# Designing a minibinder for a GIY-YIG domain

An arginine stands out on one helix of this GIY-YIG domain-containing protein, a positive charge beside a patch of leucines, isoleucines and aromatic rings. The starting binder, 73 residues long, lays a helix over the patch and pairs a strand with a neighbouring strand of the target. All structures and binding effects here are predictions from computer models, not measurements.

Target sequence: MELRGKGAYILVLELEGDQTIPVGKLGDLRFKKGIYLYVGSAMGGFRSRVGRYLSGIRTKRWHIDYLLSRSKIRAVLLIPSELRLESYLAERLSRVFEEVHPGFGSSDTRDRTHLFYVG

Starting binder: MSKKEDKLKIKFKILFDDNEFEFEVPSIEDFEEIILKIIRILKYDLSDEEIEKKMEEIAKEFRERAKRRRKKQ

In silico complex, binder last:
Amino acid sequence: MELRGKGAYILVLELEGDQTIPVGKLGDLRFKKGIYLYVGSAMGGFRSRVGRYLSGIRTKRWHIDYLLSRSKIRAVLLIPSELRLESYLAERLSRVFEEVHPGFGSSDTRDRTHLFYVG
Amino acid sequence: MSKKEDKLKIKFKILFDDNEFEFEVPSIEDFEEIILKIIRILKYDLSDEEIEKKMEEIAKEFRERAKRRRKKQ
């Protein structure tokens, strides 16, 4: 699998059933069964960030790590760019998909959330 | 970022299992459309082979759309 380059990415995650997941400082969050989109930035390179998700998480460091431990990655969208597109993409996705869990994956931005519920 | 994003043609890759699909995205609206199409495919109970075929079809569709738009410039 080719992970050369840097930019923004979107994880397409599937949760098999309704569940409550403890997510670090955000506490216990309720997740409905279905597909989620998570927007992130890999300006340090796709291989290090996305490769970490695909190889299996051992230590839960980020909000997404907790969700990944309970979900299946169905697809990964890589958006190569020299520009930071994470917040732009999150804003565009918020126009189409339901925002869920304020603060999820967005603590270092002004974005409401980087997690979206599709259904 | 706003002026560049308004006119930016976005290229991205979708990684599914051991397969990689490259999309040429002529506009941000096409990007949103591609996401919706991918989600539809993943929500059907399709085999991996069927999903791969459909992803290739979408990638081809948007490459042709991008090609047509370049010719109209």

Each design mutates the incumbent, the best binder so far, and is compared with it. Mutated residues always belong to the binder, and the residues they touch belong to the target.

## The second helix, first strand and adjoining loop

Binder Ile39, in the second helix, rests against target Leu37, Phe97 and Val118. What follows from mutating isoleucine 39 to lysine?

Result: Predicted affinity falls, and the starting binder stays. Lys39 reaches only Val118, and binder Glu5 and Lys43 lose contacts too. A charged side chain probably suits this greasy hollow poorly.

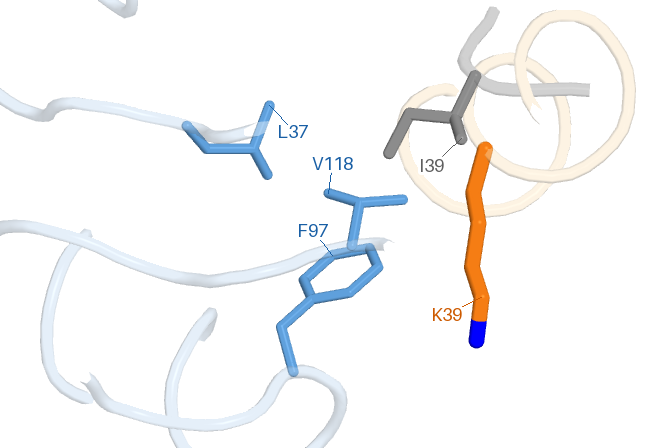
Isoleucine 39 to lysine near target Leu37, Phe97 and Val118, with the old side chain gray, the new one orange and target residues blue. These views use one predicted model apiece and draw its polar contacts as dashes; only those that persist from model to model count as bonds in the text.

Loop residue Asp18 grazes target Met1. How does aspartate 18 to leucine fare?

Result: Predicted affinity is about the same, so the incumbent stands. Leu18 finds no lasting partner, leaving its hydrophobic side chain nothing to bury against.

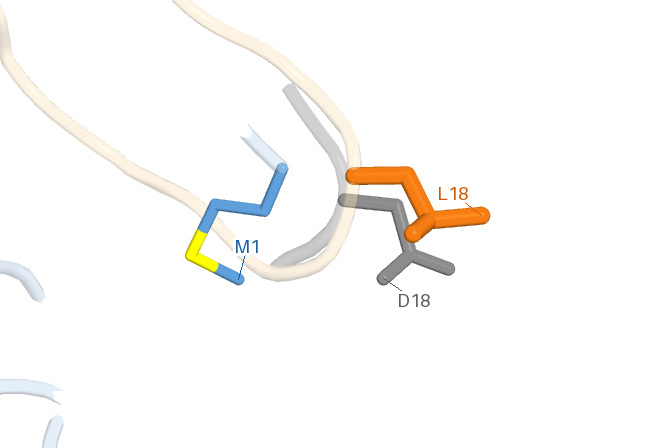
Aspartate 18 to leucine, with target Met1.

Phe16, in the first strand, only brushes target Arg74. What does phenylalanine 16 to valine do?

Result: The mutation is expected to enhance affinity, and this design becomes the incumbent. Val16 lightly touches Arg74 and Ala75, while binder Phe12 loses Leu77. These contacts do not explain the gain, though valine's preference for strands may help.

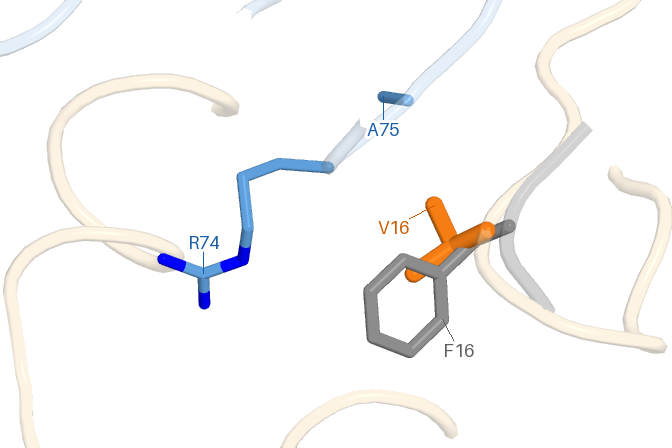
Phenylalanine 16 to valine, with target Arg74 and Ala75.

In the strand, Lys13 shares a backbone hydrogen bond with target Leu78, and Ile14 touches Leu77. In the helix, Glu32 forms a salt bridge with Arg92, and Leu36 meets Phe97. What happens with lysine 13 to isoleucine, isoleucine 14 to methionine, glutamate 32 to arginine and leucine 36 to methionine together?

Result: Predicted affinity falls sharply, and the set is dropped. Ile13 and Met14 add contacts and Met36 keeps Phe97, but Arg32 trades the bridge for Val96. Binder Phe31 loses Ile79, and Ile39 loses Leu37 and Phe97. Repulsion from Arg92 or disturbed helix packing could contribute, but no mutation can be singled out.

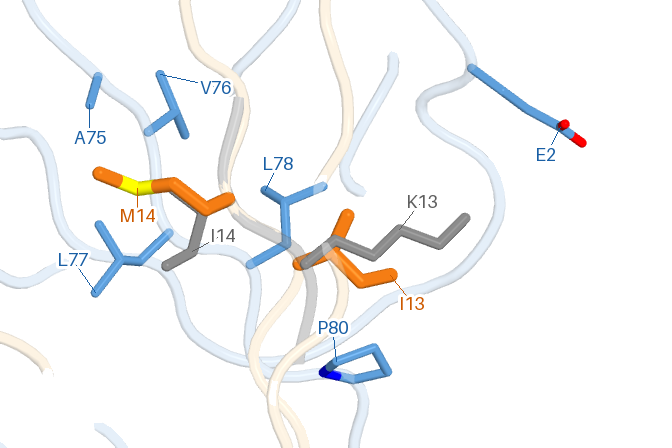
Lysine 13 to isoleucine and isoleucine 14 to methionine, with target Ala75, Val76, Leu77 and Leu78.

Lys13 holds target Leu78 through its backbone. What comes of lysine 13 to threonine alone?

Result: Predicted affinity rises, and Thr13 joins Val16 in the incumbent. The backbone bond persists, binder Phe12 regains Leu77, and binder Glu20 hydrogen-bonds to the backbone of target Glu2. Threonine favors strands and may steady the pairing.

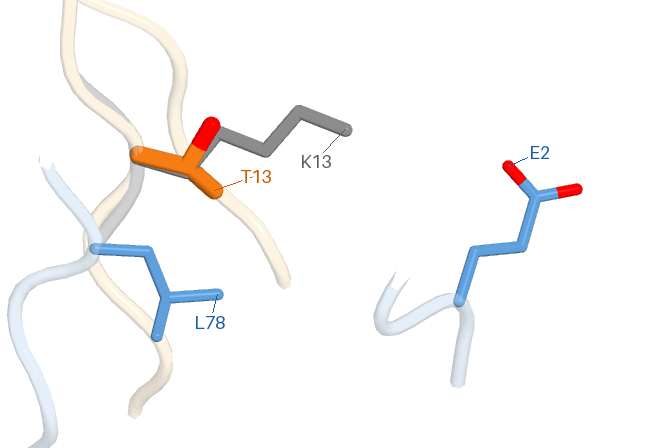
Lysine 13 to threonine, with target Glu2 and Leu78.

## The helix face and strand edge

Along the binder's helix, Ile28 touches target Tyr88 and Arg92; Phe31 nestles among Ile10, Leu77, Ile79 and Leu89; Glu32 bridges to Arg92; and Leu42 lies against Arg74, with a backbone hydrogen bond. How do isoleucine 28 to tyrosine, phenylalanine 31 to tyrosine, glutamate 32 to aspartate and leucine 42 to glutamate combine?

Result: They are expected to reduce affinity greatly, and none is kept. Tyr28 moves to Leu85, and Tyr31 retains only Ile79 and Leu89. Asp32 and Glu42 form salt bridges with Arg92 and Arg74, while binder Glu29 loses its bridge to Arg92. Poorer hydrophobic packing is a plausible cause, though the effects cannot be separated.

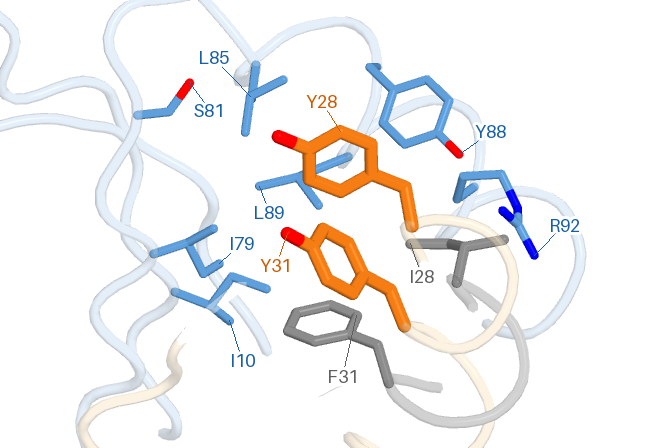
Phenylalanine 31 to tyrosine and isoleucine 28 to tyrosine, with target Ile10, Ile79, Leu85, Tyr88, Leu89 and Arg92.

Strand residue Lys11 skims target Leu78, Ile79 and Pro80, and Ile14 touches Leu77. In the helix, Glu29 bridges to Arg92 and Leu36 meets Phe97. What about lysine 11 to arginine, isoleucine 14 to phenylalanine, glutamate 29 to isoleucine and leucine 36 to threonine?

Result: The incumbent stays, as predicted affinity falls steeply. The binder shifts, and Arg11 bonds to the backbones of Arg4 and Leu78, while Thr13 takes over the bond to Val76 from Leu15. Phe14 leaves Leu77, Ile29 has no partner, and Thr36 scarcely reaches Phe97. The slipped strand pairing may be responsible, but its trigger is unclear.

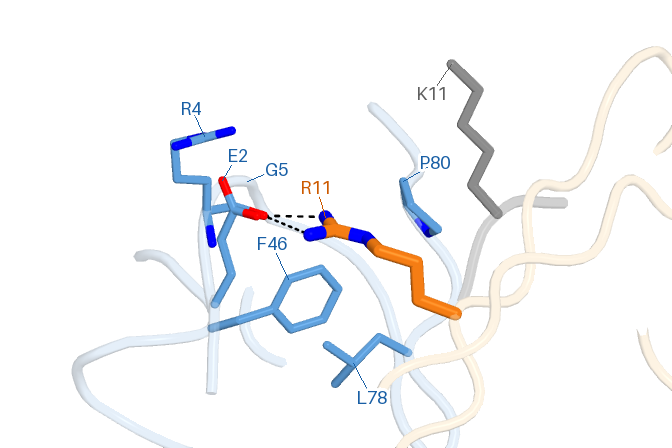
Lysine 11 to arginine, with the old binder laid onto the new pose, near target Arg4, Leu78 and Pro80.

Loop residue Asp17 has no consistent target partner. Does aspartate 17 to leucine matter?

Result: Predicted affinity hardly moves, and Asp17 stays. Leucine also fails to engage the target.

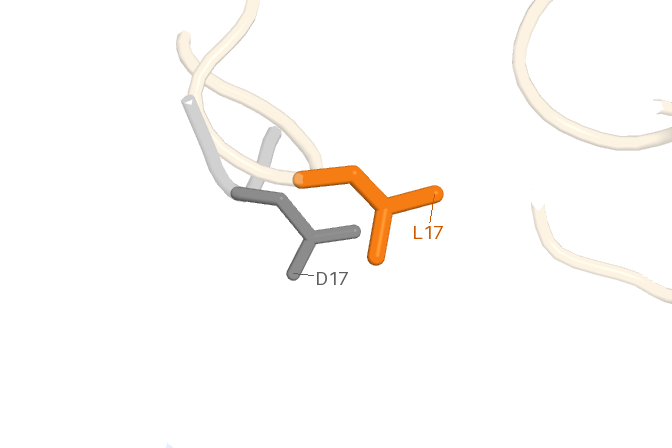
Aspartate 17 to leucine, with no target residue close enough to draw.

Phe12 extends from the first strand onto target Leu77 and Ile79. What is the effect of phenylalanine 12 to lysine?

Result: A large fall in predicted affinity leaves the incumbent in place. Lys12 makes a backbone bond with Leu78 but gives up the ring's contacts, and binder Leu15 loses Leu78. These nonpolar side chains probably need a broad hydrophobic cover.

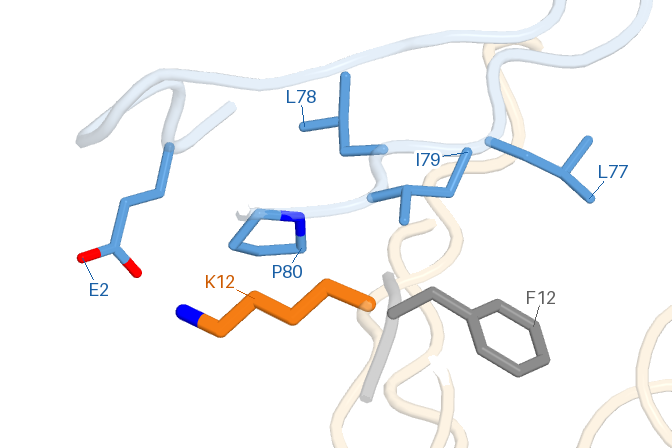
Phenylalanine 12 to lysine, with target Leu77, Leu78 and Ile79.

Near the helix end, Leu42 leans on target Arg74 and makes a backbone hydrogen bond to it. How does leucine 42 to glutamate do by itself?

Result: It is expected to reduce affinity and is not kept. Glu42 still touches Arg74 and gains a salt bridge, but the backbone bond disappears, as does binder Glu20's bond to Glu2. An exposed ion pair may not repay the cost of stripping water from its charges.

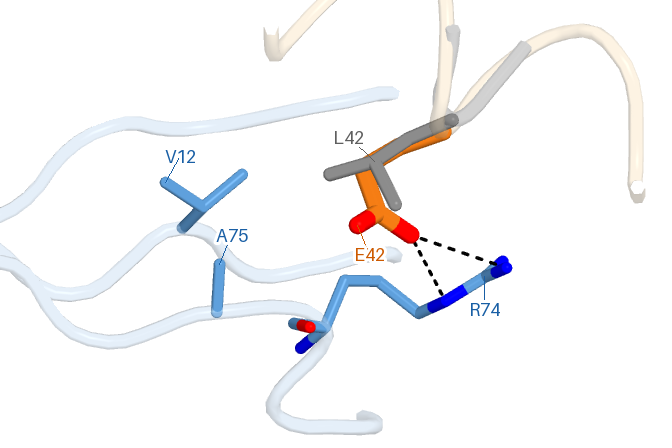
Leucine 42 to glutamate, with target Val12, Arg74 and Ala75.

Helix residue Phe31 sits among target Ile10, Leu77, Ile79 and Leu89. Where does phenylalanine 31 to lysine lead?

Result: Predicted affinity drops heavily, so Phe31 remains. Lys31 touches only Ile79, and binder Ile28 and Glu29 both lose Arg92. The pocket probably needs a wholly nonpolar ring, which would also fit the contacts Tyr31 lost earlier.

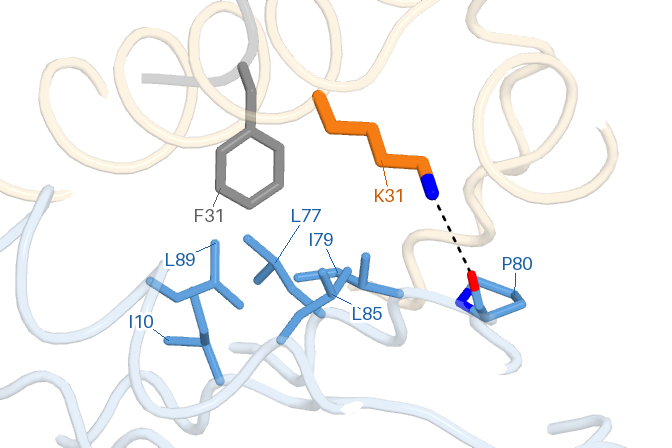
Phenylalanine 31 to lysine, with target Ile10, Leu77, Ile79 and Leu89.

## Around target Arg92, Glu2 and Phe97

Helix residue Glu32 lies along target Arg92 and forms a salt bridge with it. What does glutamate 32 to isoleucine bring?

Result: Little change in affinity is expected, and the incumbent holds. Ile32 merely grazes Val96, and binder Phe31 loses Leu89. The bridge seems dispensable, perhaps because binder Glu29 also pairs with Arg92.

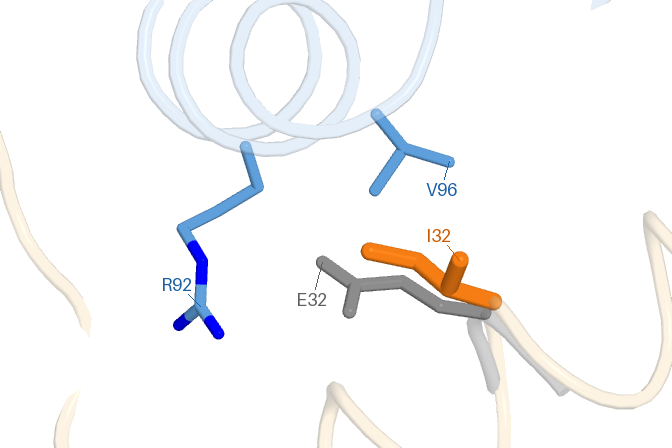
Glutamate 32 to isoleucine, with target Arg92 and Val96.

Glu20, in the second strand, hydrogen-bonds to the backbone of target Glu2. What if the charge is reversed, glutamate 20 to arginine?

Result: Predicted affinity stays level, and Glu20 is retained. Arg20 also bonds to the Glu2 backbone, which offers both a donor and an acceptor.

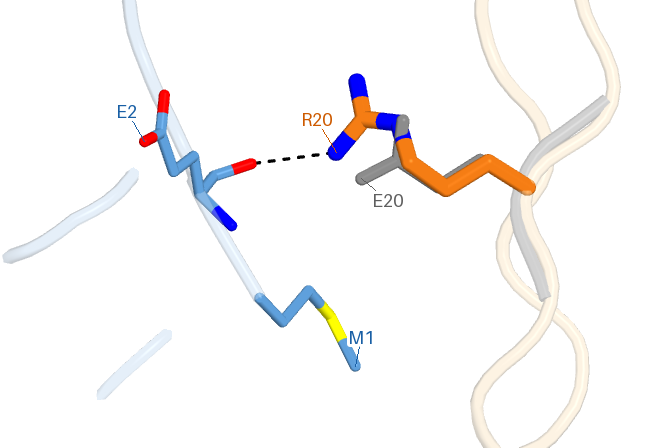
Glutamate 20 to arginine, with target Met1 and Glu2.

Helix residue Ile39 contacts target Leu37, Phe97 and Val118. How is isoleucine 39 to phenylalanine received?

Result: Predicted affinity falls, so isoleucine stays. Phe39 keeps Val118 but exchanges Leu37 and Phe97 for target Ile35 and Gly119. Binder Phe12 and Phe31 also shed contacts. Together with the lysine design, this suggests that the hollow selects for compact shape as well as hydrophobicity.

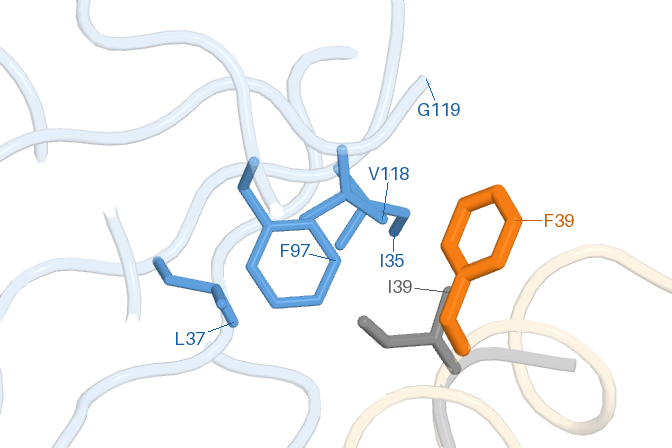
Isoleucine 39 to phenylalanine, with target Ile35, Leu37, Phe97, Val118 and Gly119.

Glu20 reaches the target Glu2 backbone with its side chain. What does glutamate 20 to alanine change?

Result: Affinity is expected to be much the same, and the incumbent continues. Ala20 loses touch with the target, so this bond probably contributes little.

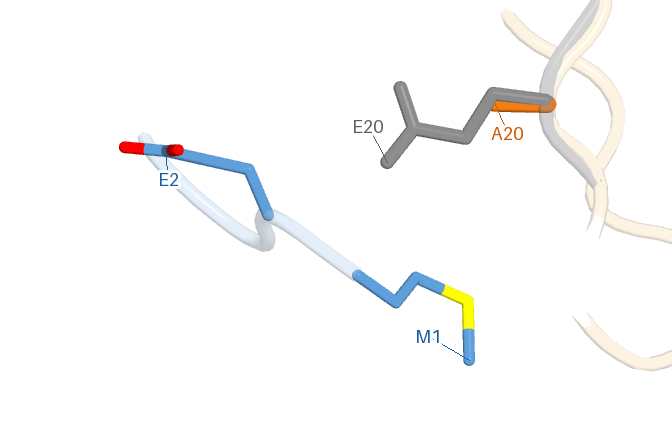
Glutamate 20 to alanine, with target Met1 and Glu2.

## Along the target strand and its C-terminus

Asp6 in the first helix and Asp18 in the loop lack stable partners. Strand residue Phe12 covers target Leu77 and Ile79, and Lys43, in the second helix, touches target Ile35 and bonds to the Gly119 backbone. What is the joint effect of aspartate 6 to glutamate, phenylalanine 12 to tyrosine, aspartate 18 to glycine and lysine 43 to arginine?

Result: Predicted affinity rises, and all four mutations enter the incumbent. Tyr12 preserves the ring's contacts, Arg43 keeps only the Gly119 bond, and Glu6 and Gly18 stay clear of the target. Binder Asp17 gains a backbone bond and a salt bridge with Arg74, and Thr13 settles against Leu78, although Leu15, Glu20 and Ile28 lose contacts. Glycine may let the loop extend the strand pairing, but no single mutation can be credited.

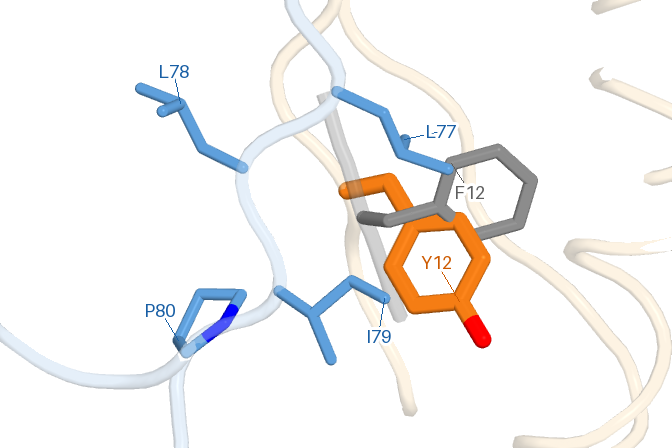
Phenylalanine 12 to tyrosine, with target Leu77, Leu78, Ile79 and Pro80.

Helix residue Arg43 hydrogen-bonds to the backbone of target Gly119. What follows from arginine 43 to glutamate?

Result: Predicted affinity is essentially unchanged, and Arg43 stays. Glu43 has no lasting contact, suggesting that the bond to the target's last residue is worth little.

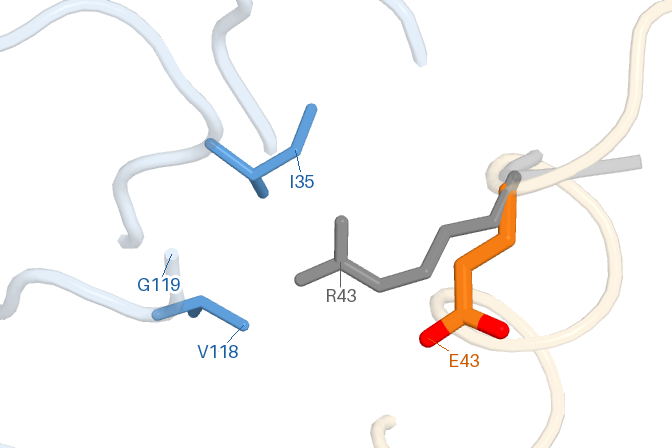
Arginine 43 to glutamate, with target Ile35, Val118 and Gly119.

Strand residue Lys11 lightly touches target Leu78 and Pro80. How does lysine 11 to valine compare?

Result: No clear difference in affinity is expected, so Lys11 remains. Val11 just brushes Pro80, and neither side chain appears to engage the target much.

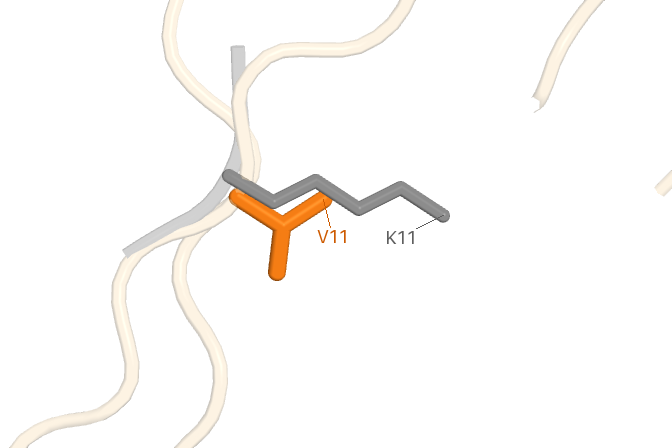
Lysine 11 to valine, with no target residue close enough to draw.

## The whole interface

The best design carries Glu6, Tyr12, Thr13, Val16, Gly18 and Arg43. Its interface is modelled with confidence, and its predicted affinity is far above that of the starting binder.

Final binder: MSKKEEKLKIKYTILVDGNEFEFEVPSIEDFEEIILKIIRILRYDLSDEEIEKKMEEIAKEFRERAKRRRKKQ

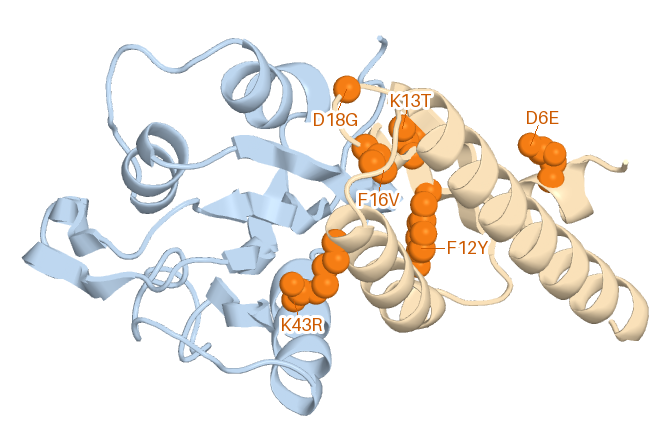
The final complex, with the target pale blue, the binder pale orange and side chains that differ from the start as orange spheres.

The predictions favor a hydrophobic core beside a well-paired strand. On the binder, they favor an aromatic ring at position 12 over target Leu77 and Ile79, phenylalanine at 31 among Ile10, Ile79 and Leu89, compact isoleucine at 39 against Phe97 and Val118, and leucine at 42 beside Arg74. Binder Ile14, Ile28, Ile35 and Leu36 complete the surface, though none is tested alone.

In the strand, the favored designs have threonine at 13 and valine at 16, and the best pairs the backbones of binder Thr13, Leu15 and Asp17 with target Leu78, Val76 and Arg74. Positions 11, 18, 20, 32 and 43 tolerate quite different side chains.

The models argue against lysine at 12, 31 or 39, a bulky ring at 39, glutamate at 42, and combinations that shift the strand pairing. Here, hydrophobic fit appears to matter more for predicted affinity than an added salt bridge.